Scientist: The target is a bacterial phosphoesterase: MKKLAVISDIHDNLANLDKALQYILKKTEVNYLIFTGDGQSFEVWQKIDQLPFPTFGAIGNADVTLVDRLKDLKNIKIFDPLGKIEIANRKIIFNHYPDIVKQALNSTEKKYDLALHGHTHQPWEEYYQGTRILNPGNIANLLYSPSFALIDLDDMKSKLIFLNEI

The starting nanobody, numbered sequentially, is: QVQLQESGGGLVQAGGSLRLSCAASGTTFRFFYAGWYRQAPGKERELVAGINYSGNTNYADSVKSRFTISRDNAKNTVYLQMNSLKPEDTAVYYCAAESDDSPGREYWGQGTQVTVSS

Co-folded model of the target and the binder:
């Protein structure tokens, strides 16, 4: 059984990030994490970099000034312009922007099990050309209540976790 | 081409200790993220301990304080020190790891039997 956590749009809200990570580390058996961008501060990225399981990231619009510093991180694998990974036999693409994800789906005949993005801060799920696209919402508590997603990679079922309910 | 190989398993009395080692054979594989898993007969495989490249760790509640995962990046080796062993620790122990140059690609060893007698 393999589980994926998806977080996005933290915007330097370290308190909410700590709450989400504590839940992930103590209340779930997560094996992987994908961060779809907008940490905004180096400290956010440092905290995510310390996770003891495979962690993958995308650059968001709020991270542009950090790119040179992010090269110092030792563990997280950061993808630009497009994340492409295969974990637990699931093919996943991700980027901070929903339009970049859709462009990638338009330009390939390869099927993906899941596509992930952030940017809009809204928890969201849709099917596009046979691939599920999912936004975990935002950790920051901007525009929408703060949330993240848990995905069971065996059956691809997802659960949205709201920070005010944990 | 990459093969992970566990060693250090065996039979030990309750209260005893074992140290498992995981090494890669073949090419230029380098451990990045790594972990130890175990599977008892009739049970699902479960995570025992994980470690990232920098040495940050996590542990299953059932082994916390008794087991220690560690790594030696210079020797390209990952270890599991198991102390205060209990009969319920009896299982096949597997090393699993990600390579530095193939993010997301997971490699597994063939497993080593650990048997703890009462």
């Amino acid at each position: 059984m393999k589980k994926l956590a998806v977080i996005s749009d933290i915007h330097d809200n370290l308190a909410n990030l700590d709450k989400a990570l504590q839940y992930i580390l103590k209340k779930t058996e997560v094996n992987y994490l994908i961060f779809t961008g907008d940490g905004q501060s180096f400290e956010v990225w440092q905290k995510i970099d310390q996770l003891p399981f495979p962690t993958f990231g995308a650059i968001g619009n709020a991270d542009v000034t950090l790119v040179d510093r992010l090269k110092d991180l030792k563990n997280i694998k950061i993808f630009d312009p497009l994340g492409k990974i295969e974990i637990a036999n699931r093919k996943i693409i991700f980027n901070h922007y929903p339009d970049i994800v859709k462009q990638a789906l338009n330009s390939t005949e390869k099927k993906y099990d899941l596509a992930l993005h952030g940017h809009t801060h809204q928890p969201w799920e849709e099917y596009y050309q046979g691939t599920r696209i999912l936004n975990p919402g935002n950790i920051a508590n901007l525009l929408y209540s703060p949330s993240f997603a848990l995905i069971d990679l065996d059956d691809m079922k997802s659960k949205l976790i709201f920070l005010n309910e944990i | 081409q990459v093969q992970l190989q566990e060693s250090g398993g065996g039979l030990v009395q309750a209260g005893g200790s074992l140290r498992l080692s995981c090494a890669a054979s073949g090419t230029t594989f380098r451990f990045f993220y790594a972990g130890w898993y175990r599977q008892a007969p009739g049970k699902e495989r479960e995570l025992v301990a994980g470690i990232n490249y920098s040495g940050n760790t996590n542990y299953a509640d059932s082994v916390k304080s008794r087991f220690t995962i560690s790594r030696d990046n210079a020797k390209n080796t990952v270890y599991l020190q198991m102390n205060s062993l209990k009969p319920e620790d009896t299982a096949v122990y597997y090393c699993a790891a990600e390579s530095d140059d193939s993010p997301g690609r997971e490699y597994w060893g063939q497993g080593t039997q650990v048997t703890v007698s009462s």

Colleague: Every structure and binding outcome here is a computed prediction, not a measurement.

Scientist: What does N56->W/N58->W do in the binder's CDR2?

Colleague: It is predicted to be severely damaging. N56 rested against target Q50 and N58 against target P52, but the variant has no reliable pose. The tryptophans may be too bulky, though neither can be blamed individually.

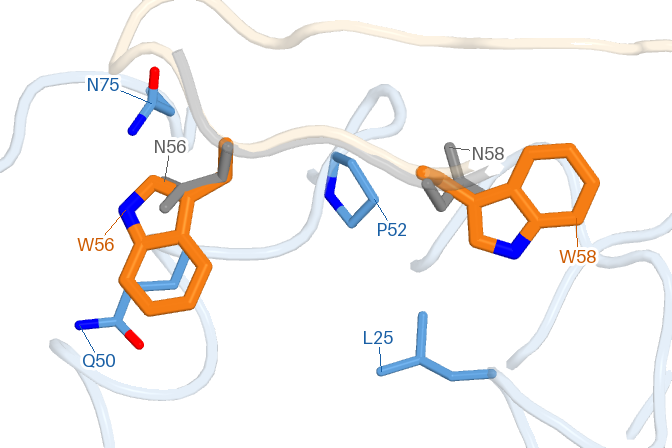
N56->W/N58->W overlaid on the parent's pose near target Q50 and P52, with old side chains gray, new ones orange and target residues blue. Dashes in these pictures mark polar contacts in a single prediction; some don't hold up in repeat predictions, and the text doesn't count them.

Scientist: What about S54->T in the same loop?

Colleague: That is predicted to be tolerated, with no real change. Threonine keeps serine's backbone and side-chain hydrogen bonds to target N75 and adds packing against target K74. The parent sequence stays.

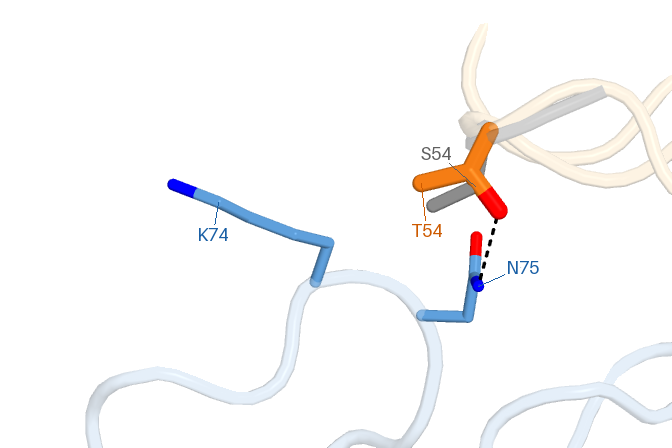
S54->T beside target K74 and N75.

Scientist: And N52->G, also in CDR2?

Colleague: The prediction is strongly damaging. Binder N52 hydrogen-bonds to the backbone of target Q50 and L51 and packs against target P52 and N75. Glycine has no side chain to do this, which may be why no dependable pose emerges.

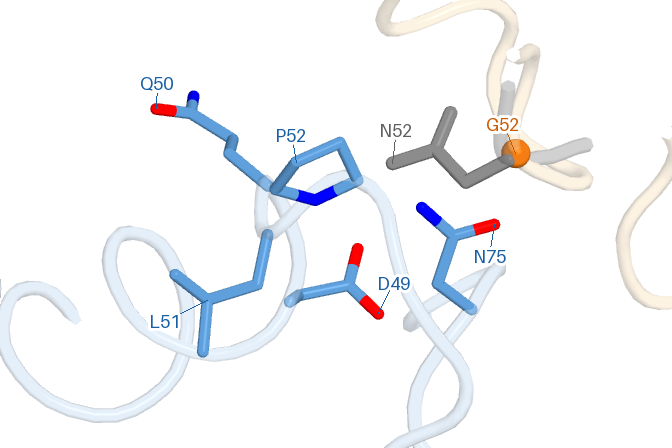
N52->G near target Q50, L51, P52 and N75.

Scientist: How does S54->Y fare?

Colleague: It is predicted to be very damaging, leaving the pose uncertain. Since threonine fits, I infer that a small hydroxyl side chain can hydrogen-bond to target N75 where a long aromatic one cannot.

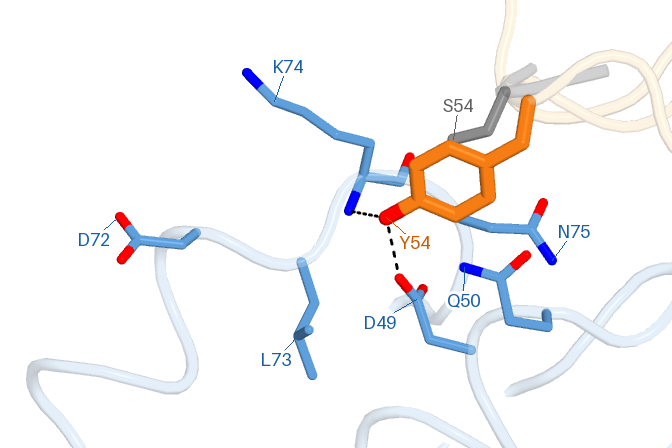
S54->Y near target K74 and N75.

Scientist: What happens with N58->Q?

Colleague: It is predicted to be highly advantageous, and becomes the parent sequence. Both amides pack against target P52. Glutamine's extra methylene might improve the fit, but the contacts don't explain so large a gain.

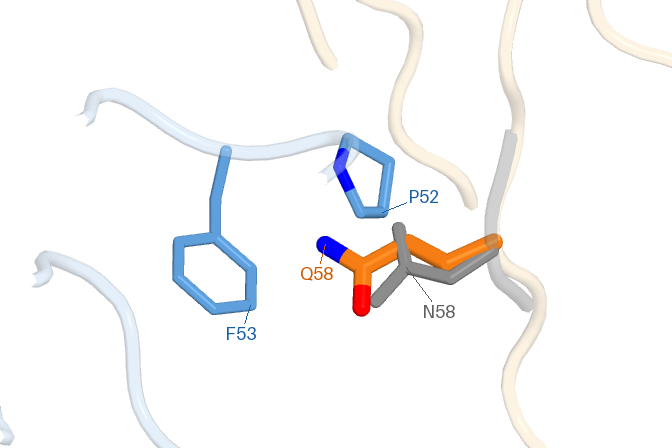
N58->Q beside target P52 and F53.

Scientist: And Y33->W in CDR1?

Colleague: This substitution is predicted to be damaging. Tyrosine lies across target P52, F53, P54 and N75, hydrogen-bonding to the N75 backbone. Tryptophan retains F53 and P54 but bonds to the P52 backbone, abandoning N75. Binder N56 gains contact with target P52, while binder N52 loses its bond to target Q50. The losses seem to outweigh the gains.

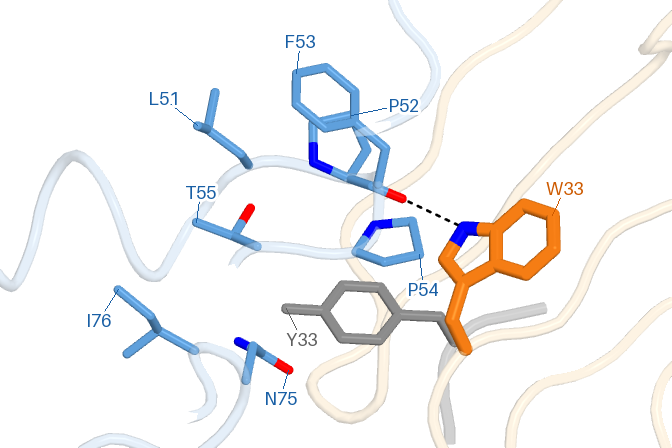
Y33->W among target P52, F53, P54 and N75.

Scientist: What does S54->T do with Q58 in place?

Colleague: Again it is predicted to be tolerated. The hydrogen bonds to target N75 persist, and added packing on target K74 and N75 brings no clear benefit, so serine stays.

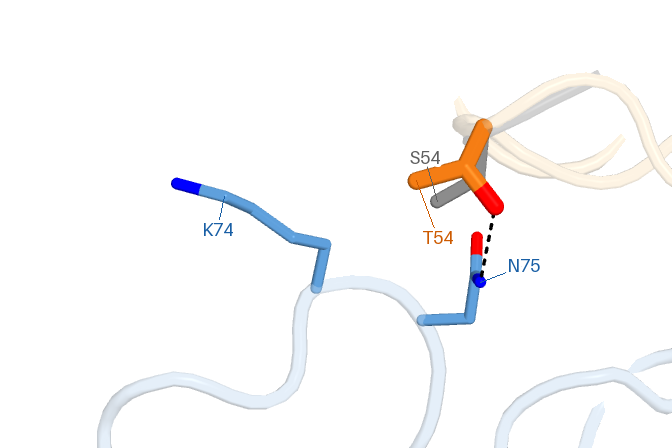
S54->T next to target K74 and N75.

Scientist: How about N52->H?

Colleague: Histidine is predicted to be severely damaging, with no trustworthy pose. As both glycine and a larger ring fare badly, asparagine's size and amide geometry probably matter for reaching the backbone of target Q50 and L51.

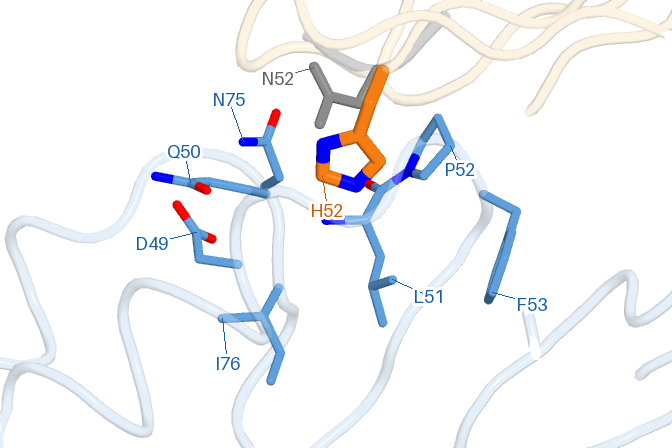
N52->H overlaid on the parent's pose near target Q50, L51, P52 and N75.

Scientist: What of Y33->F/R105->Y, in CDR1 and CDR3?

Colleague: The pair is predicted to be strongly damaging. Phenylalanine keeps tyrosine's packing but lacks the hydroxyl that bonds to target N75. Binder position 105 only grazes target E86 either way, and binder P103 loses contact with target F56. The missing hydrogen bond may contribute, as may removing a positive charge near E86.

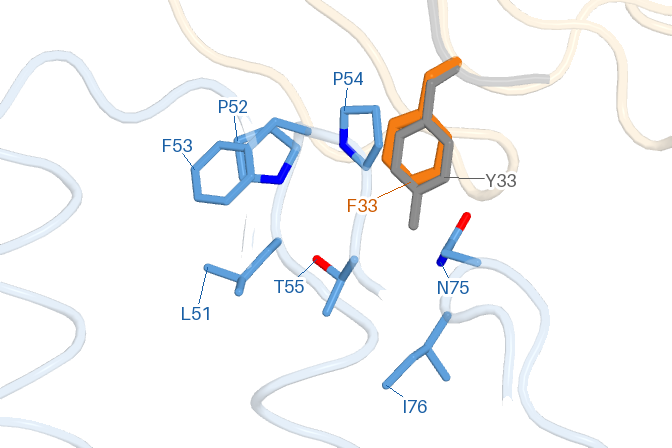
Y33->F among target P52, F53, P54 and N75.

Scientist: And E98->F in CDR3?

Colleague: It is predicted to be advantageous and joins the parent sequence. Glutamate packed only against target P54, whereas phenylalanine also reaches target Y32, F56 and I87. This hydrophobic patch plausibly prefers a ring to a charge.

CDR1 shifts too. Binder R30 bonds to the backbone of target K74, though close to the like-charged target K77. Binder F32 trades target N75 for F56, and binder Y33 lets go of N75.

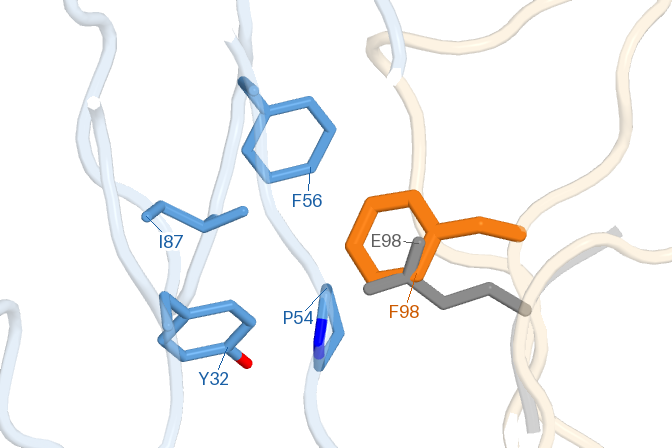
E98->F among target Y32, P54, F56 and I87.

Scientist: What does Y33->R/P103->R do across CDR1 and CDR3?

Colleague: Together they are predicted to be very damaging. Of target P52, F53 and P54, binder R33 retains only P54. Binder P103 lay against target K77 and F79, while arginine merely brushes target K84. Lost packing and extra positive charge near lysines are plausible causes, even though binder R30 no longer sits close to K77.

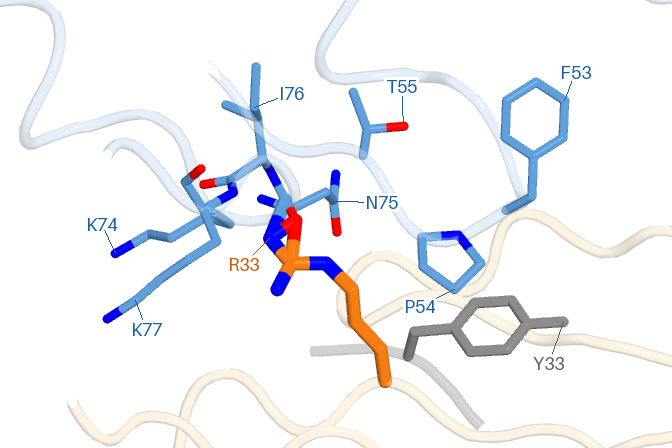
Y33->R near target F53, P54, N75 and K77.

Scientist: How does F29->D/Y33->W fare in CDR1?

Colleague: This variant is predicted to be advantageous, and both substitutions enter the parent sequence. Binder position 29 makes no stable contact before or after. Tryptophan keeps the packing on target F53 and P54 and bonds to the target P52 backbone, while binder framework Y37 gains packing on target K2.

Tryptophan may cost less now because tyrosine has already lost its bond to target N75, but its effect can't be separated from the aspartate's.

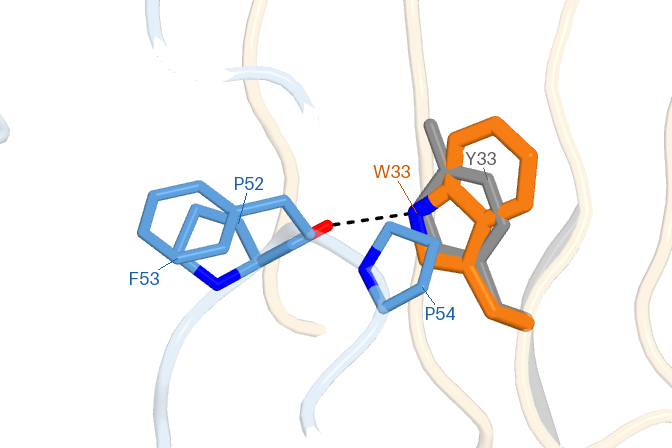
Y33->W beside target P52, F53 and P54.

Scientist: And R30->G in that loop?

Colleague: It is predicted to be tolerated, leaving the parent sequence unchanged. Glycine gives up the hydrogen bond to target K74 but also removes a positive charge near target K77. Those effects may cancel.

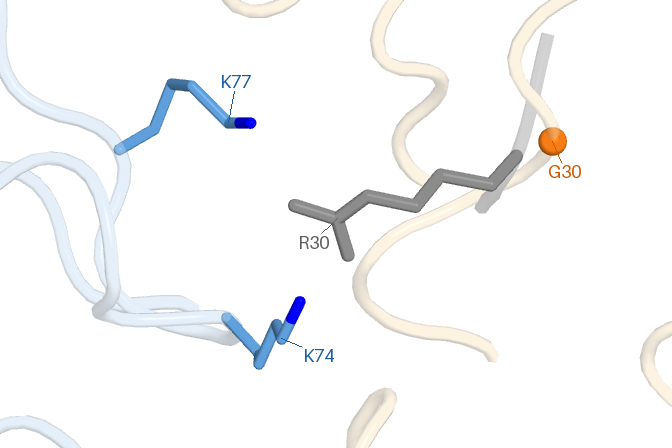
R30->G near target K74 and K77.

Scientist: What about Q58->P?

Colleague: Proline is predicted to be damaging. Binder Q58 now touches both target P52 and F53, and proline reaches only P52. Binder W33 swaps its hydrogen bond to P52 for packing, and binder R30 and Y37 lose target K74 and K2, respectively. The short, rigid residue may shift how the nanobody sits.

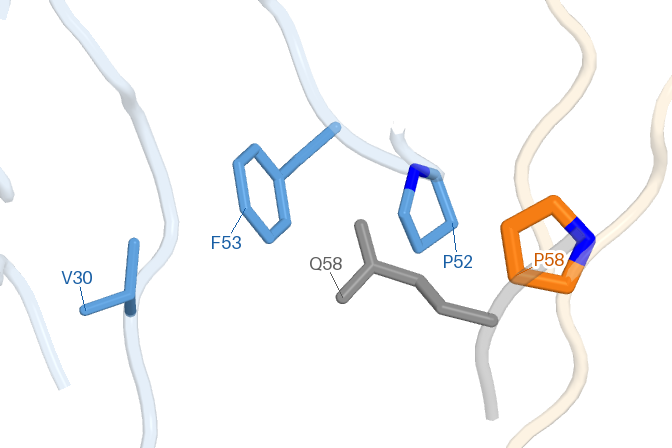
Q58->P near target P52 and F53.

Scientist: What comes of I51->V/Y53->Q in CDR2?

Colleague: They are predicted to be tolerated, without a gain, so neither is kept. Binder position 51 hardly meets target P52 either way, and binder position 53 bonds to target N75 through its own backbone, which likely leaves its side chain free to vary. Binder R30 and N56 lose target K74 and Q50, respectively, at little apparent cost.

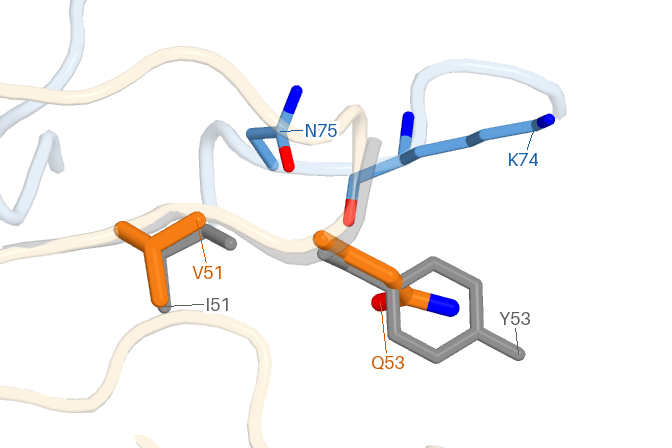
I51->V/Y53->Q with target K74 and N75.

Scientist: And F98->M/G104->R in CDR3?

Colleague: That combination is predicted to be damaging. Methionine holds target P54 and F56 but misses Y32 and I87. Arginine preserves glycine's backbone hydrogen bond to target E86 and adds packing on target F79. Thinner coverage of the hydrophobic patch is a possible cause, though replacing a flexible glycine could also matter.

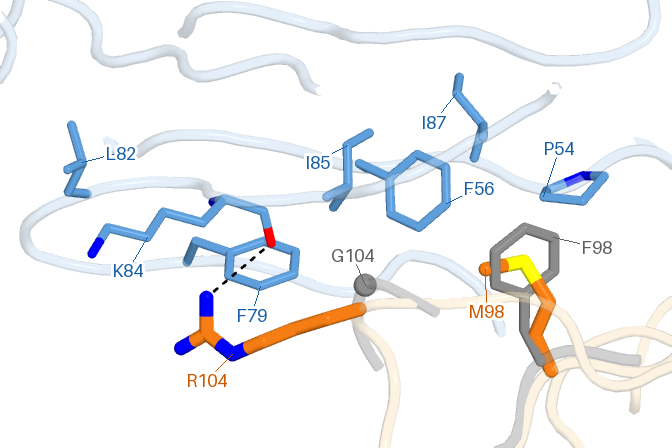
F98->M/G104->R near target P54, F56, F79 and I87.

Scientist: What happens with G50->S/F98->Y, in CDR2 and CDR3?

Colleague: The variant is predicted to be severely damaging. Serine bonds to the backbone of target P52, which glycine scarcely touched, and tyrosine keeps phenylalanine's partners. Binder F32 regains target N75, but binder Y37 and Q58 lose target K2 and F53, respectively. Either added hydroxyl might crowd the interface, but the contacts don't explain the size of the drop.

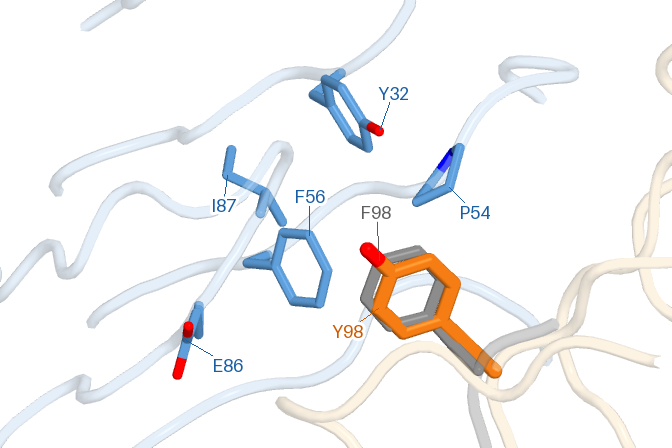
F98->Y among target Y32, P54, F56 and I87.

Scientist: And T57->R in CDR2?

Colleague: It is predicted to be tolerated, with no clear change, and is not kept. Both residues only skim target P52, suggesting this side chain points away from the interface.

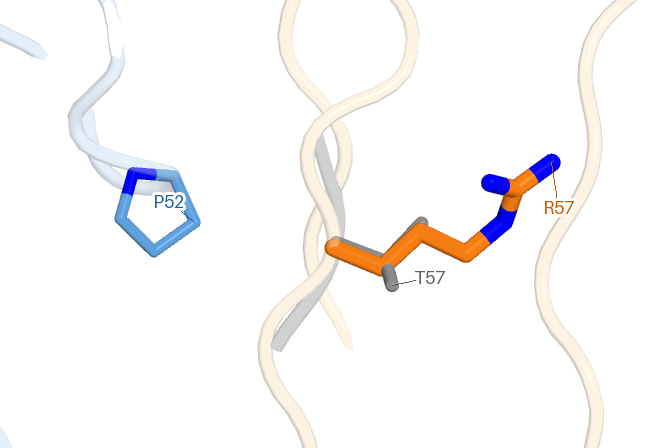
T57->R near target P52.

Scientist: Which design comes out best overall?

Colleague: The one carrying F29->D/Y33->W/N58->Q/E98->F, which has a confidently modelled interface and is predicted to bind far better than the start: QVQLQESGGGLVQAGGSLRLSCAASGTTDRFFWAGWYRQAPGKERELVAGINYSGNTQYADSVKSRFTISRDNAKNTVYLQMNSLKPEDTAVYYCAAFSDDSPGREYWGQGTQVTVSS

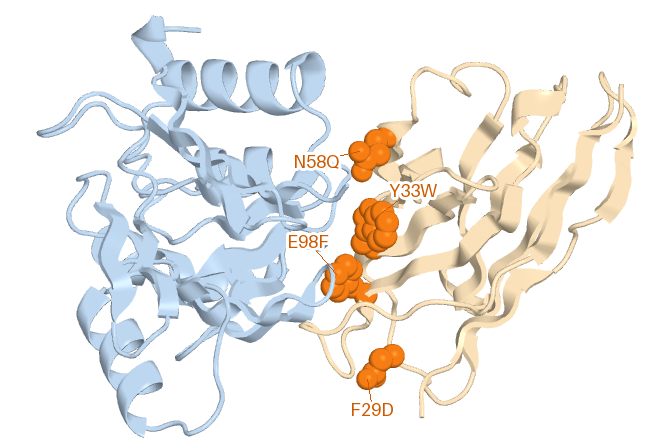
The final complex, target pale blue and binder pale orange, with side chains that differ from the start as orange spheres.

Scientist: So what does this target want from a binder?

Colleague: The predictions favor aromatic cover for its hydrophobic surface: phenylalanine at binder 98 against target Y32, P54, F56 and I87, and a ring at binder 33 over target P52 to P54. The choice of tyrosine or tryptophan at 33 depends on the surrounding sequence.

In CDR2 they favor asparagine at binder 52 for the target backbone around L51, serine or threonine at binder 54 for target N75, and glutamine at binder 58 against target P52 and F53. The best design also keeps binder D100's salt bridge to target K77, binder P103 against target K77 and F79, and binder G104's backbone bond to target E86. Binder positions 30, 51, 53 and 57 appear more forgiving.

The predictions argue against glycine or histidine at binder 52, tyrosine at 54 and proline at 58. Paired substitutions also caution against tryptophans at 56 and 58, arginines at 33 and 103, and variants that replace F98 with methionine or tyrosine, although those individual effects remain unresolved.